# Side-chain changes in a minibinder against an FkbM methyltransferase domain protein

The target is a methyltransferase FkbM domain-containing protein from Stappiaceae.

Target sequence: MTARMKDQTSASSLTEAFLEWYIANRHSPDLAELNDYLLNAALSARGYNNLESGETFFVKEILAATAPRLCFDIGANVGRYSLDLLNYTSADVIAFEPLISTHGELVRNTQAYGDRIVCENVGVGNFDGEGLLHFDATNPVLASFSQEVKKVSYVTNGQTVKARVTSLDTYCRVAGITAVDLIKIDTEGFETEVFEGAARVFSEIRPRFIQMEFNWHQMFRSRTLNDFAEMLPEYDVYQLLPNGWTRREPRDPLTNFYQFSNFVFVLNGQGEFLQTADSGV

Starting minibinder, 70 residues: SLQEETREKVAEFIEDNPDDSEDEVLEKAEEIVDEAVEESGAGEDKKNSLFKLLMAAAAPIVIDYMRRNR

Computed backbone of the complex, before any changes:
């Protein structure tokens, strides 16, 4: 940094020369590795494919400041996100995980928190009943009710199991739940069905935050981020970054790269008091 | 745990009363949860939140029963 400040004119000239050279040569096969590097760096800067996804930053720095009382973790897996909620906030947590072996790990990993967490061995969707869960025991993180996502996850022994499914509308009605502060959704391609089954939750309970993992699953389901935003007309959408978040237009093609990221829908007008967390990246 | 005991009591009631309506099952589930909250020794300031969590724990059992009997 200090060396860069010694000759700003020379540094500016080198930058211009590099850009002119790159533009003139960018289609050359010899630059394929450089082009892949630059694309990945730009995607990372925009919020995609970061090792630090921003999920812990969101819980610790943004969500915790709102003093949440109840959070849902849909697709909880072994409980990493649920543990962040329990560690960094005083909220109670309801975690939903349909695969029984993974649910067992969730329970073990969170047992120290006692009655602050309920671990439900049920999937969340747009119906109440039984669904067919597709998984690979060697990589259960890819478990999904969606048939379309199987096209990408070519597992040698496509395993299936019946699992209970409920909608959030039914669940909240039966449990008598009238307030939820955060709903986190990571269902490996079943997000549309979660949203469809939560229409009353979204319109009547109106969680302050609805978080959704977005990646190639939505591409093979033919869904854009805007399809979800249209189901949430009272929300603005933010994309998580490793150390902040930034507001996005869901209709912008540059918001819809189908690479790993997390989007947070924030009830209109309630994200603005949190601008100190906005990195602008 | 209290959650597991609550689930078991709700499941047992449902199995013993296969002809009850949705409203009757919900009312009894609420009674079972109320009793569990009182037996827990929880302070008054925590009873409402514990009630809600135990109802949440019982909810999938109730939902599954309602689906099977339609």
């Amino acid at each position: 940094m200090t060396a860069r400040m010694k000759d700003q004119t020379s540094a500016s000239s080198l930058t211009e020369a590099f850009l002119e050279w790159y533009i003139a040569n960018r289609h050359s096969p010899d630059l394929a590795e450089l082009n892949d590097y630059l694309l990945n760096a730009a995607l990372s800067a925009r919020g995609y494919n970061n090792l630090e996804s921003g999920e812990t930053f969101f819980v610790k720095e943004i969500l915790a400041a709102t003093a949440p009382r109840l959070c849902f973790d849909i697709g909880a897996n072994v409980g990493r996100y649920s543990l962040d909620l329990l560690n960094y906030t005083s909220a109670d947590v309801i975690a939903f995980e349909p695969l029984i072996s993974t649910h067992g790990e969730l329970v073990r990993n969170t047992q120290a928190y006692g009655d602050r967490i309920v671990c439900e061995n049920v999937g969340v969707g747009n119906f109440d009943g039984e669904g067919l869960l597709h998984f690979d025991a060697t990589n259960p993180v890819l478990a999904s009710f969606s048939q379309e996502v199987k096209k990408v996850s070519y597992v040698t022994n496509g395993q299936t199991v019946k699992a209970r499914v409920t909608s959030l509308d039914t669940y909240c009605r039966v449990a008598g739940i009238t307030a939820v502060d955060l709903i986190k959704i990571d269902t490996e391609g079943f997000e549309t069905e979660v949203f469809e089954g939560a229409a009353r939750v979204f319109s009547e309970i109106r969680p302050r935050f609805i978080q959704m993992e977005f990646n190639w699953h939505q591409m093979f389901r033919s869904r854009t981020l805007n399809d979800f935003a249209e189901m949430l007309p009272e929300y603005d959408v933010y994309q998580l970054l490793p150390n902040g978040w930034t507001r996005r237009e869901p209709r912008d093609p540059l918001t819809n790269f189908y690479q790993f990221s997390n989007f947070v829908f924030v009830l209109n007008g309630q994200g603005e008091f949190l601008q100190t967390a906005d990195s602008g990246v | 745990s209290l959650q597991e005991e609550t689930r078991e009591k709700v499941a047992e009631f449902i199995e013993d009363n296969p002809d009850d309506s949705e409203d009757e099952v919900l009312e009894k589930a609420e009674e079972i949860v109320d009793e569990a909250v009182e037996e827990s020794g929880a302070g008054e300031d925590k009873k409402n939140s514990l009630f809600k969590l135990l109802m949440a724990a019982a909810a999938p059992i109730v939902i599954d029963y309602m689906r099977r009997n339609r």

The target site combines a helix bearing Thr170, Tyr171, Arg173, Val174 and Ala175 with strand residues including Val118, Glu120, Val122 and Arg164. Loops contribute Arg116, Asp128 and Ile177, among others, so the surface mixes nonpolar and charged groups.

All structures and binding effects described here come from prediction, not measurement. Each change is made in the binder, on the best design so far, and judged against it.

## 1. Isoleucine 63 to glutamate

Ile63 lies in the binder's third helix. The starting design has no reliable placement on the target, so its contacts are unknown. The glutamate variant shows reduced predicted binding. It cannot be placed reliably either, leaving the loss unexplained, and isoleucine stays.

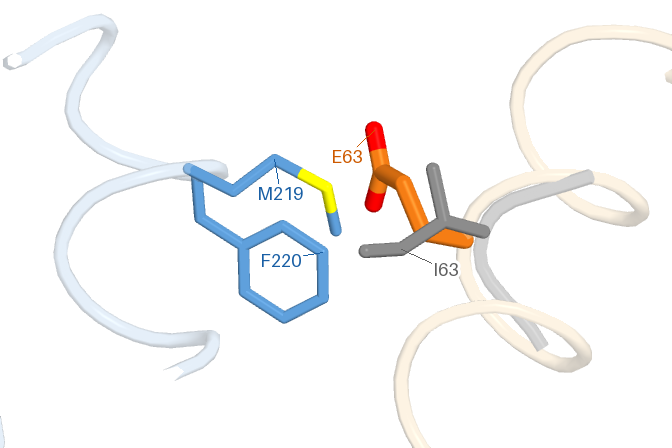
Isoleucine 63 to glutamate, overlaid near target Met219 and Phe220, with the old side chain gray, the new one orange and target residues blue. Only one of the repeated predictions is pictured each time, with dashes for its possible hydrogen bonds; a bond that most other predictions lack is treated as absent in the text.

## 2. Arginine 7 to methionine

Arg7, in the binder's first helix, likewise has no assignable partner. The modelled interaction of the methionine variant loses strength against the starting design. Its position on the target remains uncertain, so contacts offer no explanation, and the change is dropped.

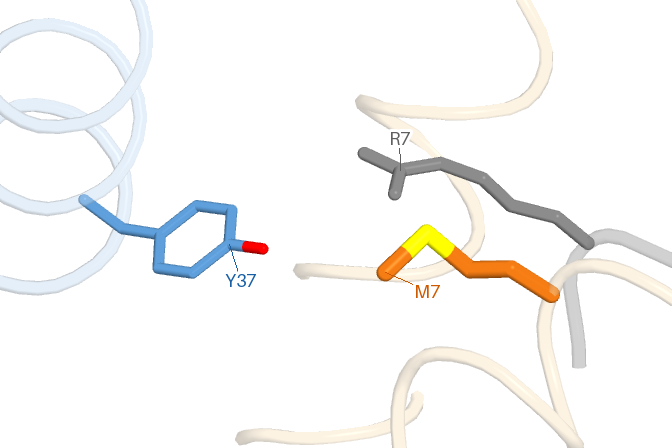
Arginine 7 to methionine, overlaid near target Tyr37.

## 3. Lysine 52 to arginine

Lys52 sits in the binder's third helix, also without known contacts. Checked in silico, arginine looks like a large upgrade, and this becomes the best design so far.

The binder now takes a defined position, yet Arg52 makes no consistent contact with the target. Arginine keeps the positive charge and spreads it over a broader group, but the contacts do not account for the gain.

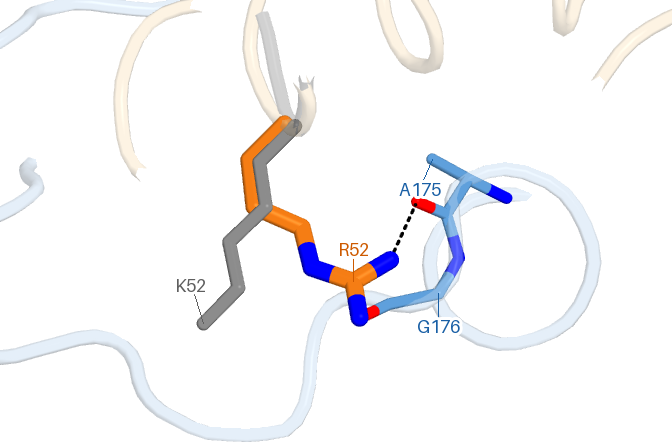
Lysine 52 to arginine, with target Ala175 and Gly176.

## 4. Proline 60 to asparagine

Pro60, in the binder's third helix, rests against target Glu120, Val122, Arg164 and Tyr171. Following the change to asparagine, predicted binding is greatly reduced.

Asn60 hydrogen-bonds to Glu120 and still meets Val122 and Arg164, but leaves Tyr171. Binder Ala59 also loses target Val174, and binder Ile63 loses target Asp128. The new bond probably cannot replace the fit of the compact proline ring, which is retained.

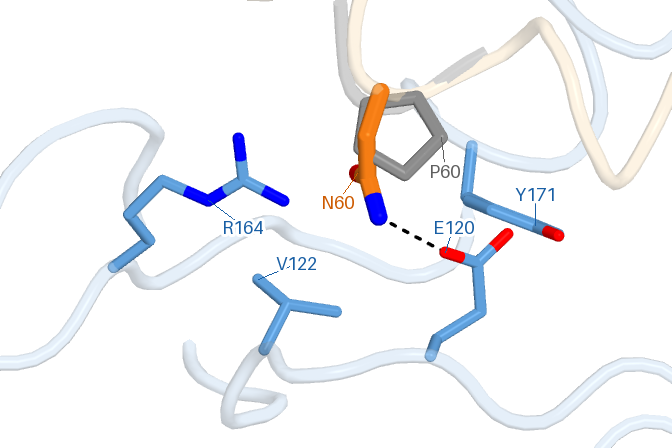
Proline 60 to asparagine, with target Glu120, Val122, Arg164 and Tyr171.

## 5. Proline 60 to serine

Serine puts a smaller polar group where Pro60 meets target Glu120, Val122, Arg164 and Tyr171. This variant is expected to bind far worse, and proline stays.

Ser60 hydrogen-bonds to Glu120 but keeps none of the ring's packing. Binder Arg52 gains a hydrogen bond to the backbone of target Arg69, while binder Ala59, Ile63 and Met66 lose target Tyr171, Asp128 and Val174, respectively. Again, added hydrogen bonds seem a poor exchange for close packing.

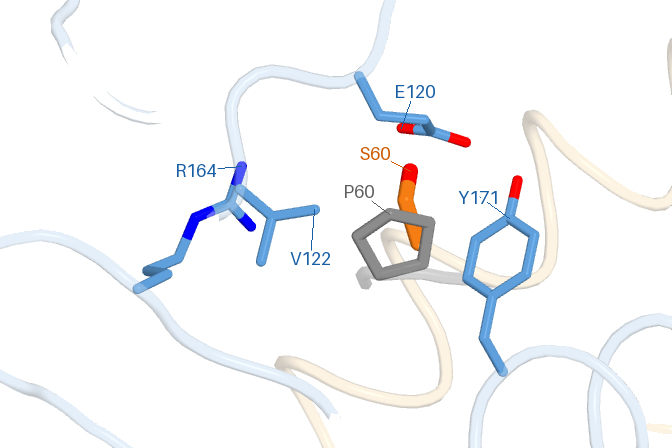
Proline 60 to serine, with target Glu120, Val122, Arg164 and Tyr171.

## 6. Alanine 56 to arginine

Ala56, a turn earlier in the binder helix, hydrogen-bonds through its backbone to target Tyr171. As a variant of the best design so far, the arginine design is a much weaker predicted binder and is set aside. It has no dependable docking position. A backbone bond requires close approach, which a long side chain probably obstructs.

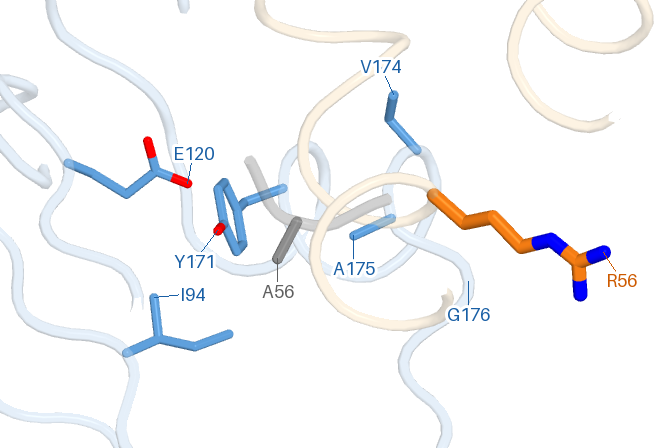
Alanine 56 to arginine, overlaid near target Ile94, Glu120, Tyr171, Val174 and Ala175.

## 7. Arginine 52 to proline

Binder Arg52 has no persistent target partner in the best design so far. The proline variant shows reduced computed binding, so arginine remains.

Pro52 has no regular partner either, and neighboring Leu53 loses its contact with target Arg116. Proline lacks the backbone amide hydrogen used in helical bonding, so it may distort this turn, although it suits position 60.

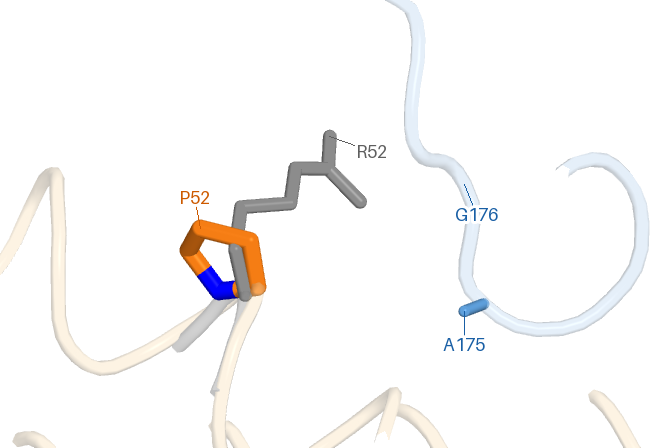
Arginine 52 to proline, with target Ala175 and Gly176.

## 8. Arginine 67 to valine

Arg67, near the end of the binder's third helix, only grazes target Asp128 and Gly129. The modelled interaction of the valine variant gains strength, making it the best design so far, with Arg52 carried along.

Val67 settles against Asp128. A short, branched side chain may fit this loop better than a flexible arginine, which forms no salt bridge here despite the nearby negative charge.

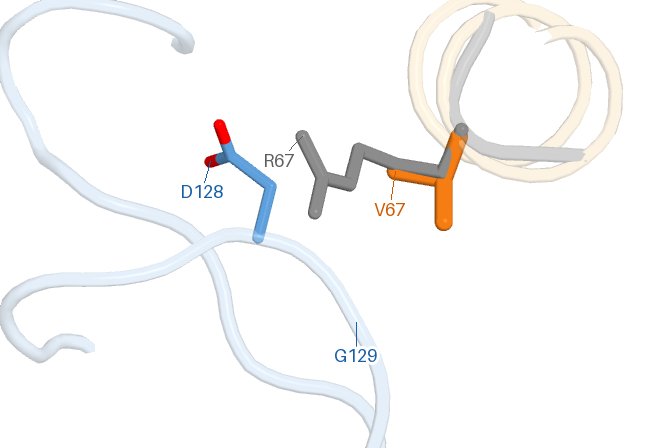
Arginine 67 to valine, with target Asp128 and Gly129.

## 9. Valine 67 to proline

Binder Val67 lies against target Asp128. Checked computationally, proline looks like a large downgrade, and valine is kept. The variant has no well-defined place on the target. Both residues are compact and nonpolar, so the likely cause is proline's disturbance of the helical backbone.

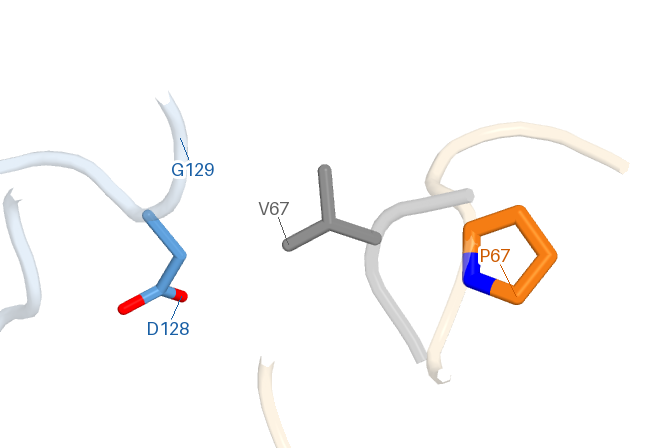
Valine 67 to proline, overlaid near target Asp128 and Gly129.

## 10. Methionine 55 to phenylalanine

Met55, in the binder's third helix, contacts target Ala175. Following the change to phenylalanine, predicted binding falls sharply, and methionine stays. No trustworthy arrangement of the complex emerges. A rigid aromatic ring may not fit where a flexible chain does, even though both are hydrophobic.

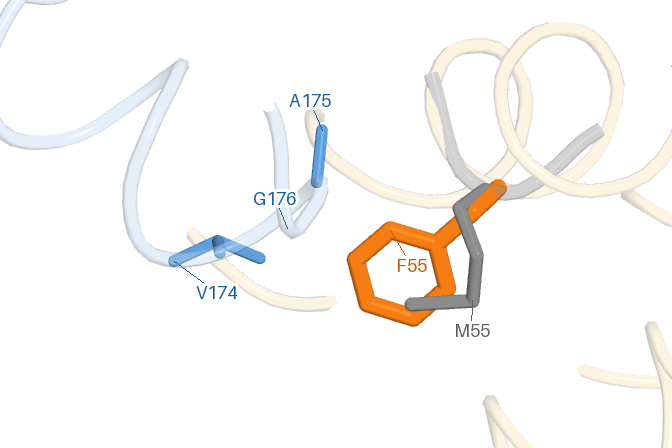
Methionine 55 to phenylalanine, overlaid near target Val174, Ala175 and Gly176.

## 11. Isoleucine 63 to lysine

Binder Ile63 now nestles against target Thr170, Tyr171 and Val174. The lysine variant is predicted to bind far worse and is not kept. Its placement is uncertain, but a plausible reason is the cost of burying a charge against this largely nonpolar patch.

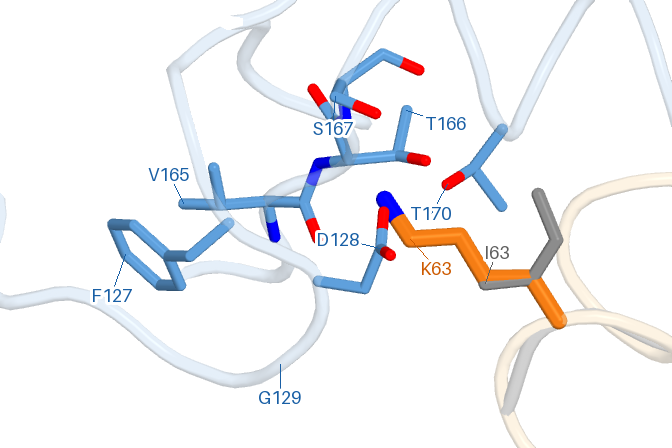
Isoleucine 63 to lysine, overlaid near target residues including Phe127, Asp128, Thr166 and Thr170.

## 12. Aspartate 64 to valine

Asp64, in the binder's third helix, makes only glancing contact with target Arg164. The valine variant is a much weaker binder in the prediction, so aspartate remains.

The variant finds no convincing position on the target. So light a contact hardly explains the loss, though opposite charges attract without touching, and valine may remove a useful pull toward Arg164.

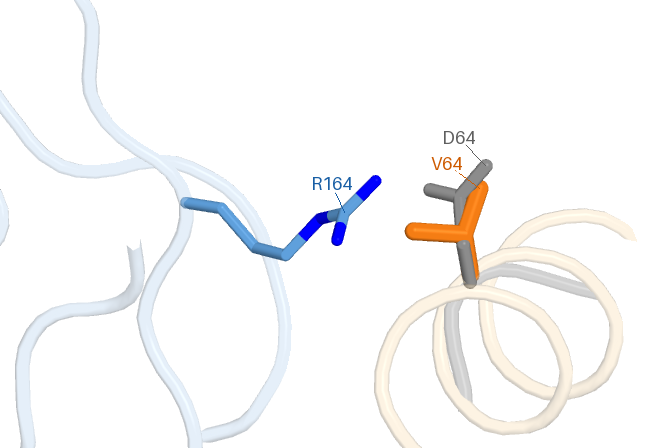
Aspartate 64 to valine, overlaid near target Arg164.

## 13. Proline 60 to glutamate

Binder Pro60 still sits among target Glu120, Val122, Arg164 and Tyr171. The glutamate variant shows greatly reduced predicted binding and is discarded.

Its contacts cannot be assigned with confidence. Repulsion from Glu120 may contribute, but neutral asparagine and serine also fare badly, so loss of the ring's shape is the likelier common cause.

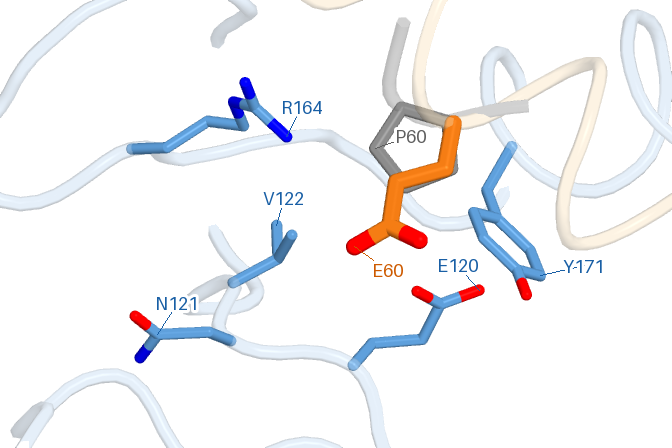
Proline 60 to glutamate, overlaid near target Glu120, Val122, Arg164 and Tyr171.

## 14. Isoleucine 63 to asparagine

Asparagine offers a neutral amide where binder Ile63 meets target Thr170, Tyr171 and Val174. The modelled interaction loses strength against the best design so far, and isoleucine stays.

Asn63 gives up those partners to touch and hydrogen-bond with target Asp128, while binder Ala56 gains packing against Tyr171. These gains apparently do not repay the lost nonpolar contact, in keeping with the results for glutamate and lysine here.

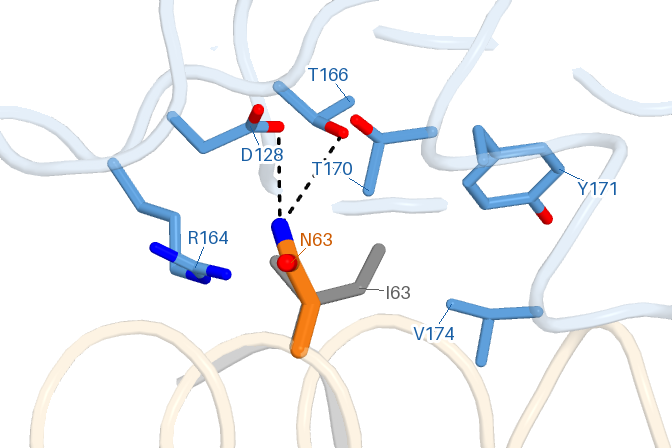
Isoleucine 63 to asparagine, with target residues including Asp128, Thr170, Tyr171 and Val174.

## The best design overall

Design 8 ranks highest, combining lysine 52 to arginine with arginine 67 to valine. It is predicted to bind far better than the start, through a confidently modelled interface.

Final sequence: SLQEETREKVAEFIEDNPDDSEDEVLEKAEEIVDEAVEESGAGEDKKNSLFRLLMAAAAPIVIDYMVRNR

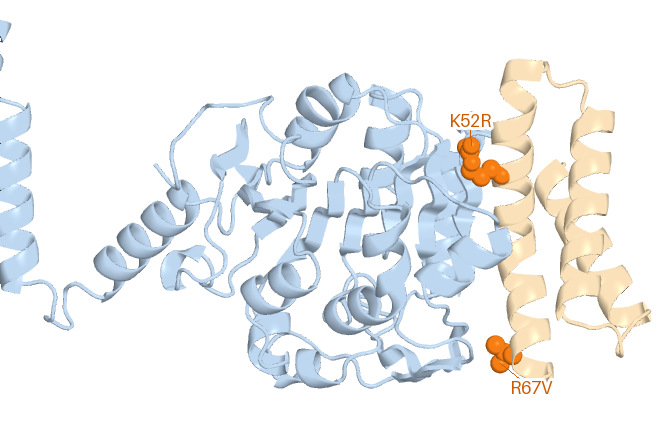
The final complex, with the target pale blue, the binder pale orange and the changed side chains, Arg52 and Val67, as orange spheres.

## What this target wants from a binder

The predictions favor a helix that fits closely against target Tyr171, Val174 and Ala175 and the adjoining strands. At its center, they prefer flexible methionine at binder position 55, small alanine at 56, proline at 60 and nonpolar isoleucine at 63. Around these, they favor aspartate at 64, valine at 67 and arginine at 52. Arg52 touches target Ile177 in the final model, although its advantage remains unexplained.

Other contacts are modelled but untested by any change. Binder Leu26, Ala59, Val62 and Met66 gather around target Val174. Binder Leu50 meets target Asp115, binder Leu53 meets target Asp92, Arg116 and Val118, and binder Gln3 hydrogen-bonds to the backbone of target Ile117.

The predictions disfavor added bulk at binder positions 55 and 56, polar or charged replacements at 60 and 63, valine at 64, and proline at 52 or 67. At the center of this interface, they consistently favor preserving close packing over trading it for a new hydrogen bond.